Student: The target is the plant transcription factor Pcc1: MASTTPHDQPQWEFSCDMELDFGSEEHASIVYAALAVDKELQPDKVKRGMTVSDGKLSVHFEATEARFLRASFSAFVDVLTLATKTIEQFGQEMKL

The starting nanobody is: EVQVVESGGGLVQPGGSLRLSCAASGFTSSSSIKSVGWYRQAPGNQHERVAIIINRILRVYPDSVKGRFTISRDNAKNTGYLQMNSLKSEDTAVYYCATSEEDNYSFDFKYWGQGTQVTVSS

A model of the two together, with the target as the first chain:
Amino acid sequence: MASTTPHDQPQWEFSCDMELDFGSEEHASIVYAALAVDKELQPDKVKRGMTVSDGKLSVHFEATEARFLRASFSAFVDVLTLATKTIEQFGQEMKL
Amino acid sequence: EVQVVESGGGLVQPGGSLRLSCAASGFTSSSSIKSVGWYRQAPGNQHERVAIIINRILRVYPDSVKGRFTISRDNAKNTGYLQMNSLKSEDTAVYYCATSEEDNYSFDFKYWGQGTQVTVSS
């Protein structure tokens, strides 16, 4: 009760779409490869689709219940965080 | 202490465009926002996530606004933006901005604005 936000919690329903704009096909492909290693543990409860195009990584999640979407998304985010920091460490540049 | 103020709401015809701004201030150090979320609530409905940007890389949109709305932010000004195009009557709602200086992907925003009304009506 005391931890309730403006509404119990904004819902992803059971799906969400993400676009990661790396501005580089090479970087997007590196992140794709890192994420592709992370297999879905409960494929009958969560589906993930990923594509790389135009320097962007597009990702779609669907799940049978919100809690499975949140769990899979959290795992995805952990890998994404590591992959993006790795790219920044090796490819840090002054950019627009 | 930390304040978040939305602006740019108003009345617009279907098919029109609006640009919402989210200004954040009052951080105690040289911190800056790292993440911005836009949420909306229509009367009688739950809050809906409309757009999230984390760092300069990750943008997340629900299917209902994908292709029509674009989130962005200006690091130098601690300001987030929501460009809304091809507006429909179903987009009518109070729009709330949420921000955080953390770049974690938890979507647990710390600072929320008071909301700005967007009305799409002929």

Tutor: Every structure and every gain or loss in binding here is a computed prediction, unconfirmed by experiment.

Student: Numbering sequentially along each chain, what does F107L do to the nanobody?

Tutor: Phe107, in CDR3, rests against the target's helix residue Phe73. With leucine, predicted binding is weaker, and no reliable pose emerges. The smaller side chain may be a poor substitute for contact between two rings in this setting. The starting design remains the baseline.

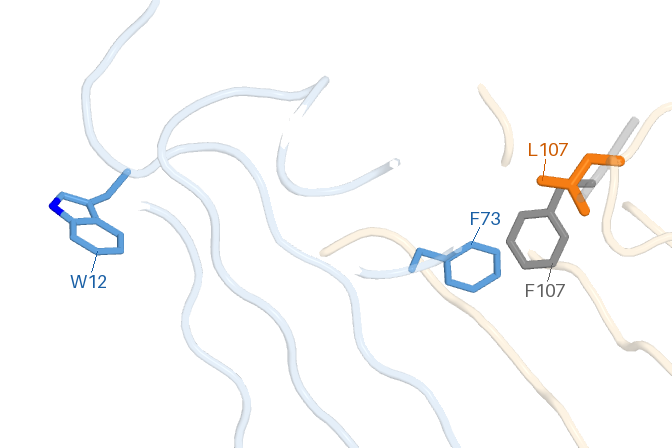
F107L beside target Trp12 and Phe73, with the old side chain gray, the new one orange and target residues blue. Throughout, dashed lines are the polar contacts of just the one model drawn; the discussion ignores those that don't recur across predictions.

Student: What about R56S+D103E+Y105F?

Tutor: Arg56 in CDR2 grazes target Asp21. In CDR3, Asp103 has no steady partner, while Tyr105 lies on the target's helix at Val77, Leu80 and Thr81. The mutant underperforms in silico. Its placement is uncertain, and the blame cannot be assigned to any one substitution.

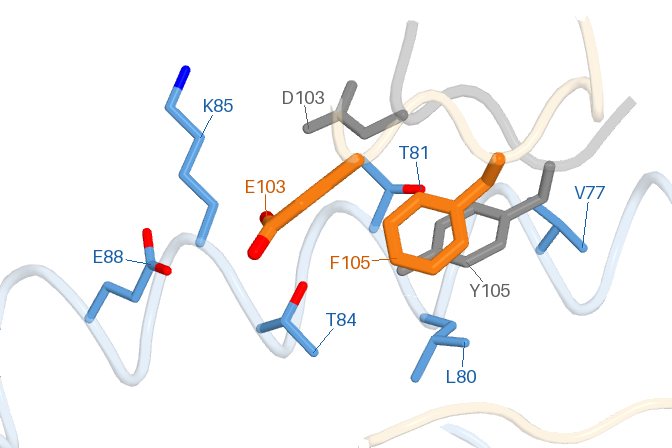
Y105F and D103E near target Val77, Leu80, Thr81, Lys85 and Glu88.

Student: And D103I alone?

Tutor: This exchanges an acid with no lasting target contact for a branched hydrophobic residue. The modelled interface deteriorates. There is no dependable pose, and the contacts do not explain the loss.

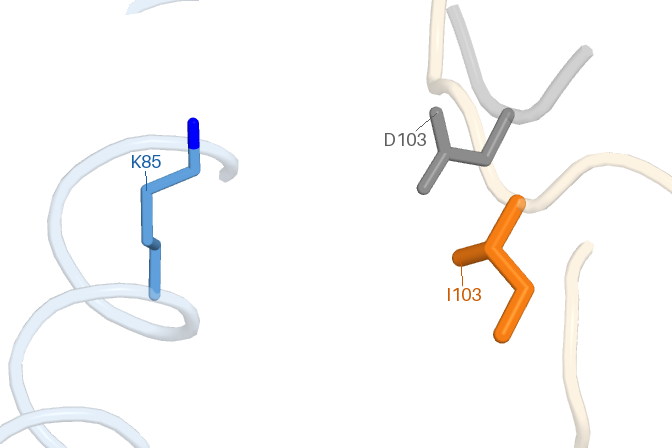
D103I with target Lys85.

Student: How does Y105N fare?

Tutor: The ring covering target Val77, Leu80 and Thr81 becomes a short amide. Predicted binding is weaker, with no settled pose. Asparagine is probably too small and polar to cover this largely hydrophobic stretch of helix.

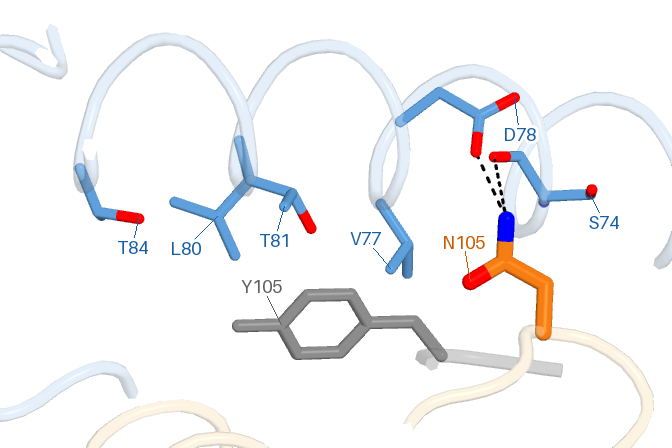
Y105N among target Ser74, Val77, Asp78, Leu80 and Thr81.

Student: And Y105T, at the same position?

Tutor: Threonine offers those helix residues a methyl and a hydroxyl in place of tyrosine's ring. It underperforms in silico and cannot be placed reliably. Its short side chain presumably lacks the reach of the ring.

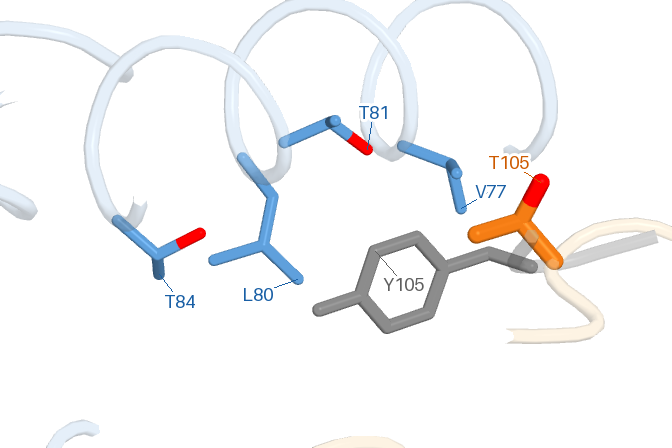
Y105T overlaid on the baseline pose, with target Val77, Leu80, Thr81 and Thr84.

Student: What happens with I57Y?

Tutor: Ile57 in CDR2 nestles against target Leu20, Phe22 and Thr84, and its backbone hydrogen-bonds to that of target Asp21. With tyrosine the modelled interface deteriorates. The new contacts are uncertain, but a bulky ring could crowd the site and disturb the backbone pairing.

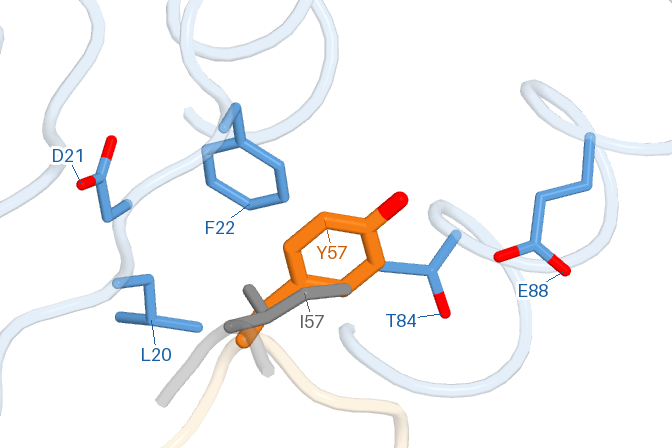
I57Y beside target Leu20, Asp21, Phe22 and Thr84.

Student: What does R56Q+I57V+V60W do?

Tutor: All three are in CDR2, where Arg56 brushes target Asp21, Ile57 occupies the site just described, and Val60 touches target Met18. Predicted binding is weaker, and no clear pose results. Trimming residue 57 or enlarging residue 60 might spoil the fit along the target's strand, but the effects are not separated.

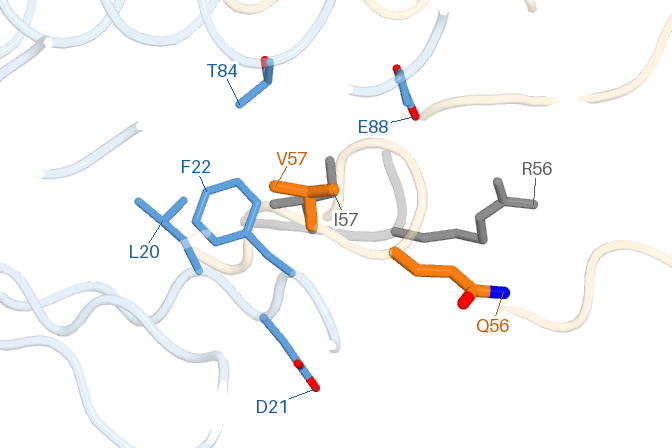
I57V and R56Q near target Leu20, Asp21, Phe22 and Thr84.

Student: How about I52P+Y61S+Y105R?

Tutor: In CDR2, Ile52 has no steady target contact and Tyr61 makes a backbone hydrogen bond with target Asp17; the nanobody's Tyr105 covers the helix. This mutant underperforms in silico, without a trustworthy pose. Proline could distort the nanobody's backbone, and arginine brings charge to a hydrophobic patch, so several causes are plausible.

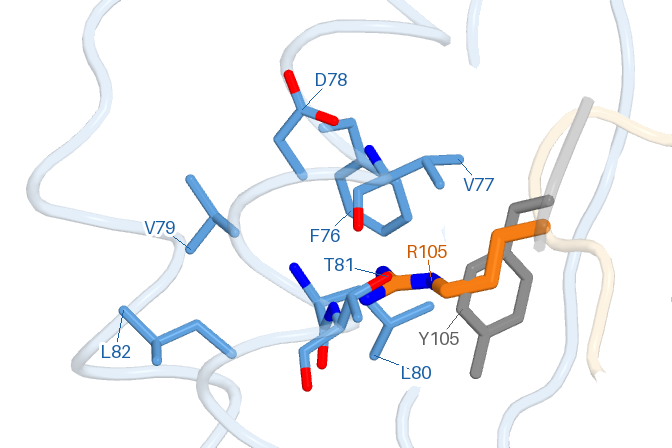
Y105R superimposed on the baseline pose, with target Phe76, Val77, Leu80 and Thr81.

Student: What does V60S give?

Tutor: The valine against target Met18 becomes a small polar residue. Predicted binding is about unchanged, and the starting design stays the baseline. The pose is too uncertain to show what serine does, though the result suggests that valine's hydrophobic contact is dispensable.

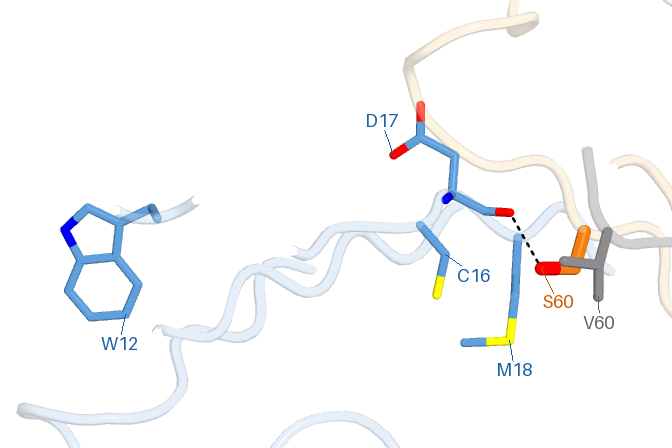
V60S with target Trp12, Cys16, Asp17 and Met18.

Student: And L58F+Y61V+F107W?

Tutor: Leu58 in CDR2 fits against target Met18, Leu20 and Leu80. The nanobody's Tyr61 pairs with the backbone of target Asp17, and its Phe107 meets target Phe73. The modelled interface deteriorates, leaving no convincing pose. Larger side chains at 58 and 107 may overfill the available space, although neither is tested alone here.

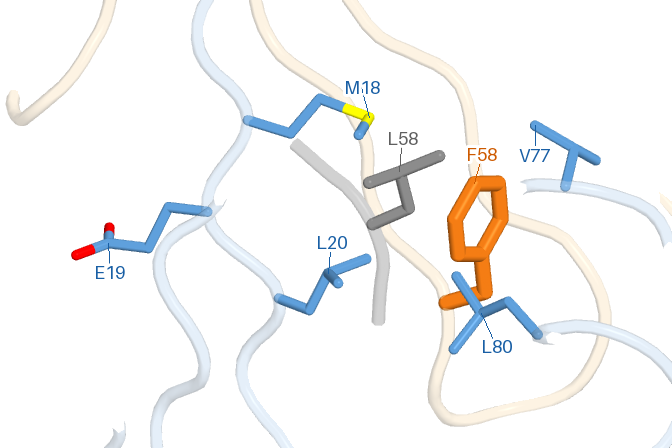
L58F among target Met18, Leu20, Val77 and Leu80.

Student: What comes of I57K+Y105K+F107V?

Tutor: All three original residues lie on hydrophobic parts of the target, around Leu20, Val77 and Phe73 respectively. Predicted binding is weaker, and the new contacts are unresolved. Burying two lysine charges would probably be costly, and the smaller valine may add to the loss.

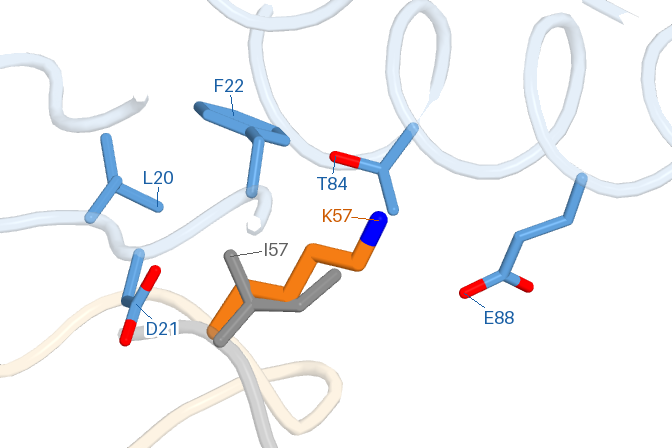
I57K near target Leu20, Phe22, Thr84 and Glu88.

Student: And I57L+Y61S+Y105S?

Tutor: This reshapes the side chain against target Leu20 and Phe22, and removes the tyrosines by target Asp17 and the helix. The mutant underperforms in silico and has no reliable placement. Losing the ring at 105 would fit the asparagine and threonine results, but the other substitutions may also matter.

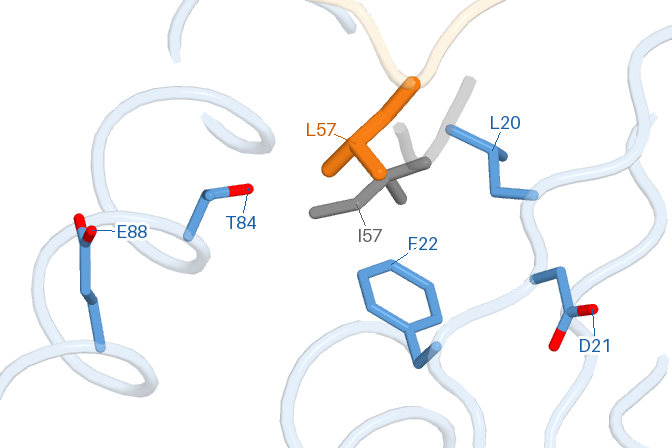
I57L beside target Leu20, Asp21, Phe22 and Thr84.

Student: What does Y105R do by itself?

Tutor: A long, charged side chain replaces the ring on target Val77, Leu80 and Thr81. The modelled interface deteriorates, so the baseline is still the starting design. No firm pose is available, but length alone seems insufficient: this surface probably prefers a broad, uncharged face.

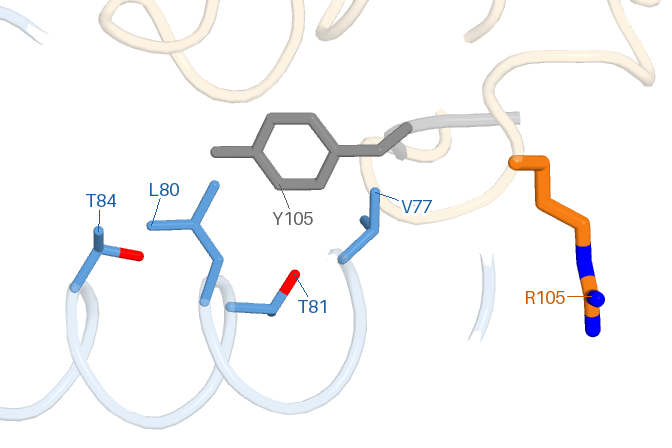
Y105R with target Val77, Leu80, Thr81 and Thr84.

Student: How does S30G+Y105F+F107L fare?

Tutor: Ser30 in CDR1 has no steady target contact, while Tyr105 and Phe107 are the CDR3 rings on the target's helix. This mutant outperforms the starting design in silico and becomes the baseline. The nanobody's Phe105 touches only target Val77, and neither Gly30 nor Leu107 holds a steady contact, so the contacts do not explain the gain. F107L is unfavorable alone, and Y105F appears earlier in an unfavorable combination. The substitutions may depend on one another, and none can take the credit separately.

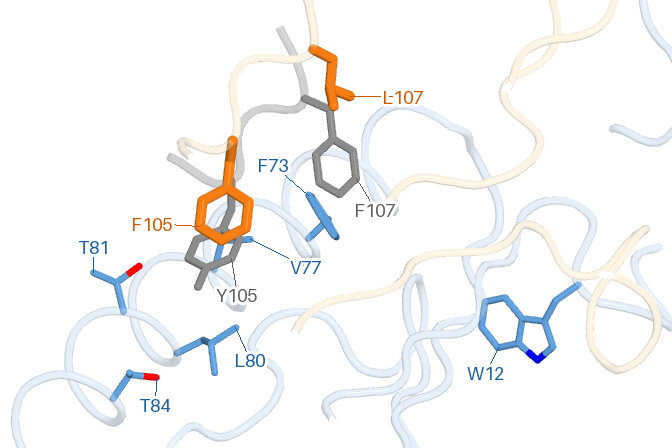
Y105F and F107L near target Phe73, Val77, Leu80 and Thr81.

Student: On that baseline, what does L58E do?

Tutor: The nanobody's Leu58 now sits against target Met18 and Leu20. With glutamate, predicted binding is far weaker, and leucine stays. The pose is unresolved, but a carboxylate between two hydrophobic side chains would likely lose its water without gaining a partner.

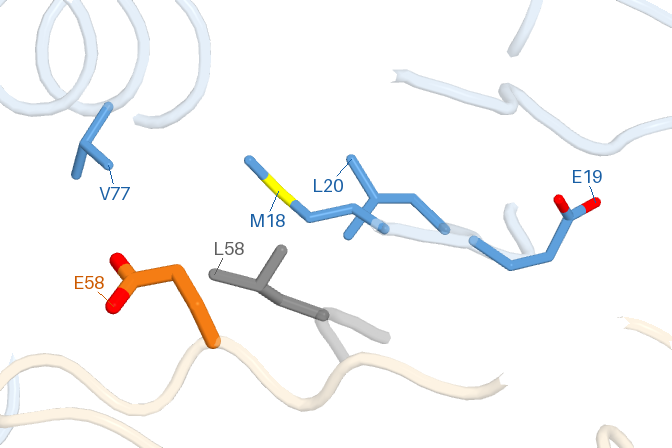
L58E among target Met18, Glu19, Leu20 and Val77.

Student: What about V60S in this background?

Tutor: Here the nanobody's Val60 touches target Cys16, Met18 and Phe73. The modelled interface improves, and this mutant becomes the baseline. Serine keeps the contacts with Met18 and Phe73 and hydrogen-bonds to the backbone of target Asp17. Elsewhere, framework Asp63 gains a backbone hydrogen bond with target Ser15, and the nanobody's Phe105 reaches target Thr81 and Thr84. A small hydroxyl plausibly suits the strand's edge, but since the same substitution is neutral in the starting design, its benefit seems to depend on the surrounding sequence.

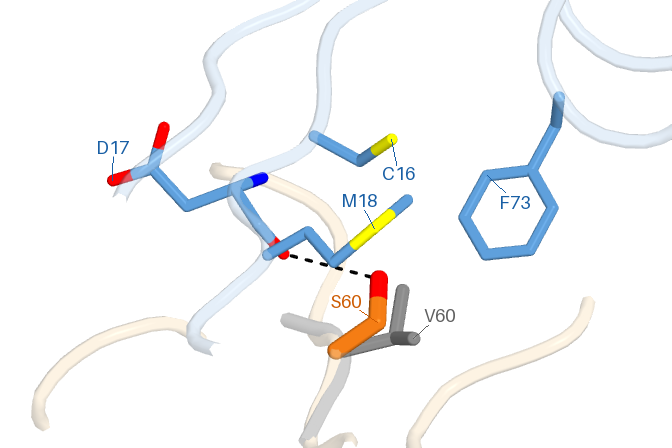
V60S with target Cys16, Asp17, Met18 and Phe73.

Student: And I54L?

Tutor: Ile54 in CDR2 makes no steady contact with the target, and leucine just moves its branch point. Predicted binding is far stronger, so the substitution joins the baseline. Leu54 only grazes target Phe73. Meanwhile, the nanobody's Ile52 and Ser60 lose contact with that ring, and its Asp63 loses the bond to target Ser15. These changes do not account for so large a gain; leucine may help CDR2 adopt a more suitable shape, but that is conjecture.

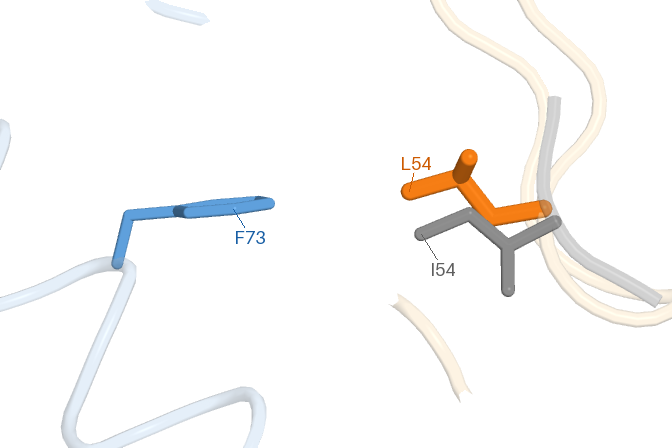
I54L beside target Phe73.

Student: What happens with L58W?

Tutor: The leucine against target Met18 and Leu20 gives way to a large double ring. The modelled interface deteriorates sharply, and the baseline is kept. No credible pose emerges, but tryptophan is probably too bulky. Together with the glutamate result, this suggests that the site selects for size as well as hydrophobicity.

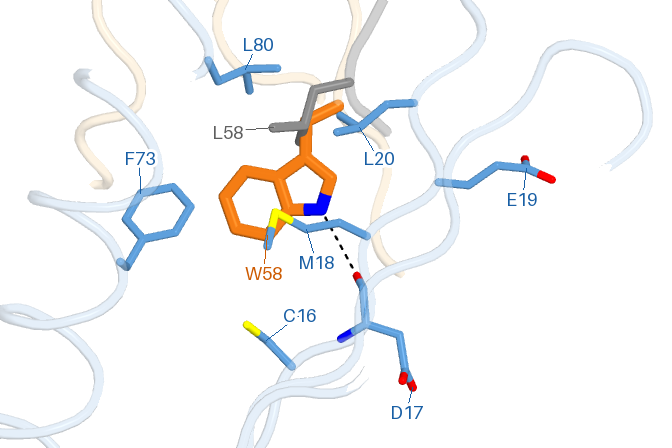
L58W among target Met18, Leu20, Phe73 and Leu80.

Student: Which design comes out best overall?

Tutor: It carries S30G+I54L+V60S+Y105F+F107L. Its predicted binding is far stronger than the starting design's, and its interface is modelled with moderate confidence.

Its sequence is: EVQVVESGGGLVQPGGSLRLSCAASGFTSGSSIKSVGWYRQAPGNQHERVAIILNRILRSYPDSVKGRFTISRDNAKNTGYLQMNSLKSEDTAVYYCATSEEDNFSLDFKYWGQGTQVTVSS

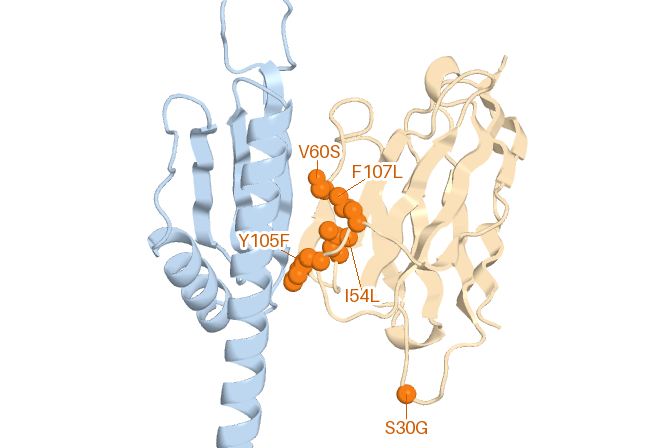
The whole final complex, with the target pale blue, the nanobody pale orange and side chains that differ from the start as orange spheres.

Student: So what does this target want from a binder?

Tutor: The predictions favor a CDR2 that pairs with the target's strand. The nanobody's Ile57 and Arg59 form backbone hydrogen bonds with target Asp21 and Glu19, and its Ser60 bonds to the backbone of target Asp17. Medium-sized aliphatic side chains complete the fit, with Ile57 against target Leu20 and Phe22, and Leu58 against target Met18 and Leu20. Framework Lys66 adds a salt bridge to target Asp17. Leucine is also favored at nanobody position 54, for reasons the contacts leave open.

From CDR3, the predictions favor hydrophobic cover for the helix. In the final model, Phe105 spans target Val77, Leu80, Thr81 and Thr84, and Leu107 meets target Phe73. Like charges remain close in two places, nanobody Asp63 by target Asp17 and nanobody Asp103 by target Glu88, although replacing Asp103 with isoleucine is unfavorable in the starting design.

The predictions argue against an acid or a very large ring at nanobody position 58, tyrosine at 57, and small polar or positively charged residues at 105. Serine at 60 and leucine at 107 appear in improved designs only alongside other substitutions, so each is best judged in the sequence that will carry it.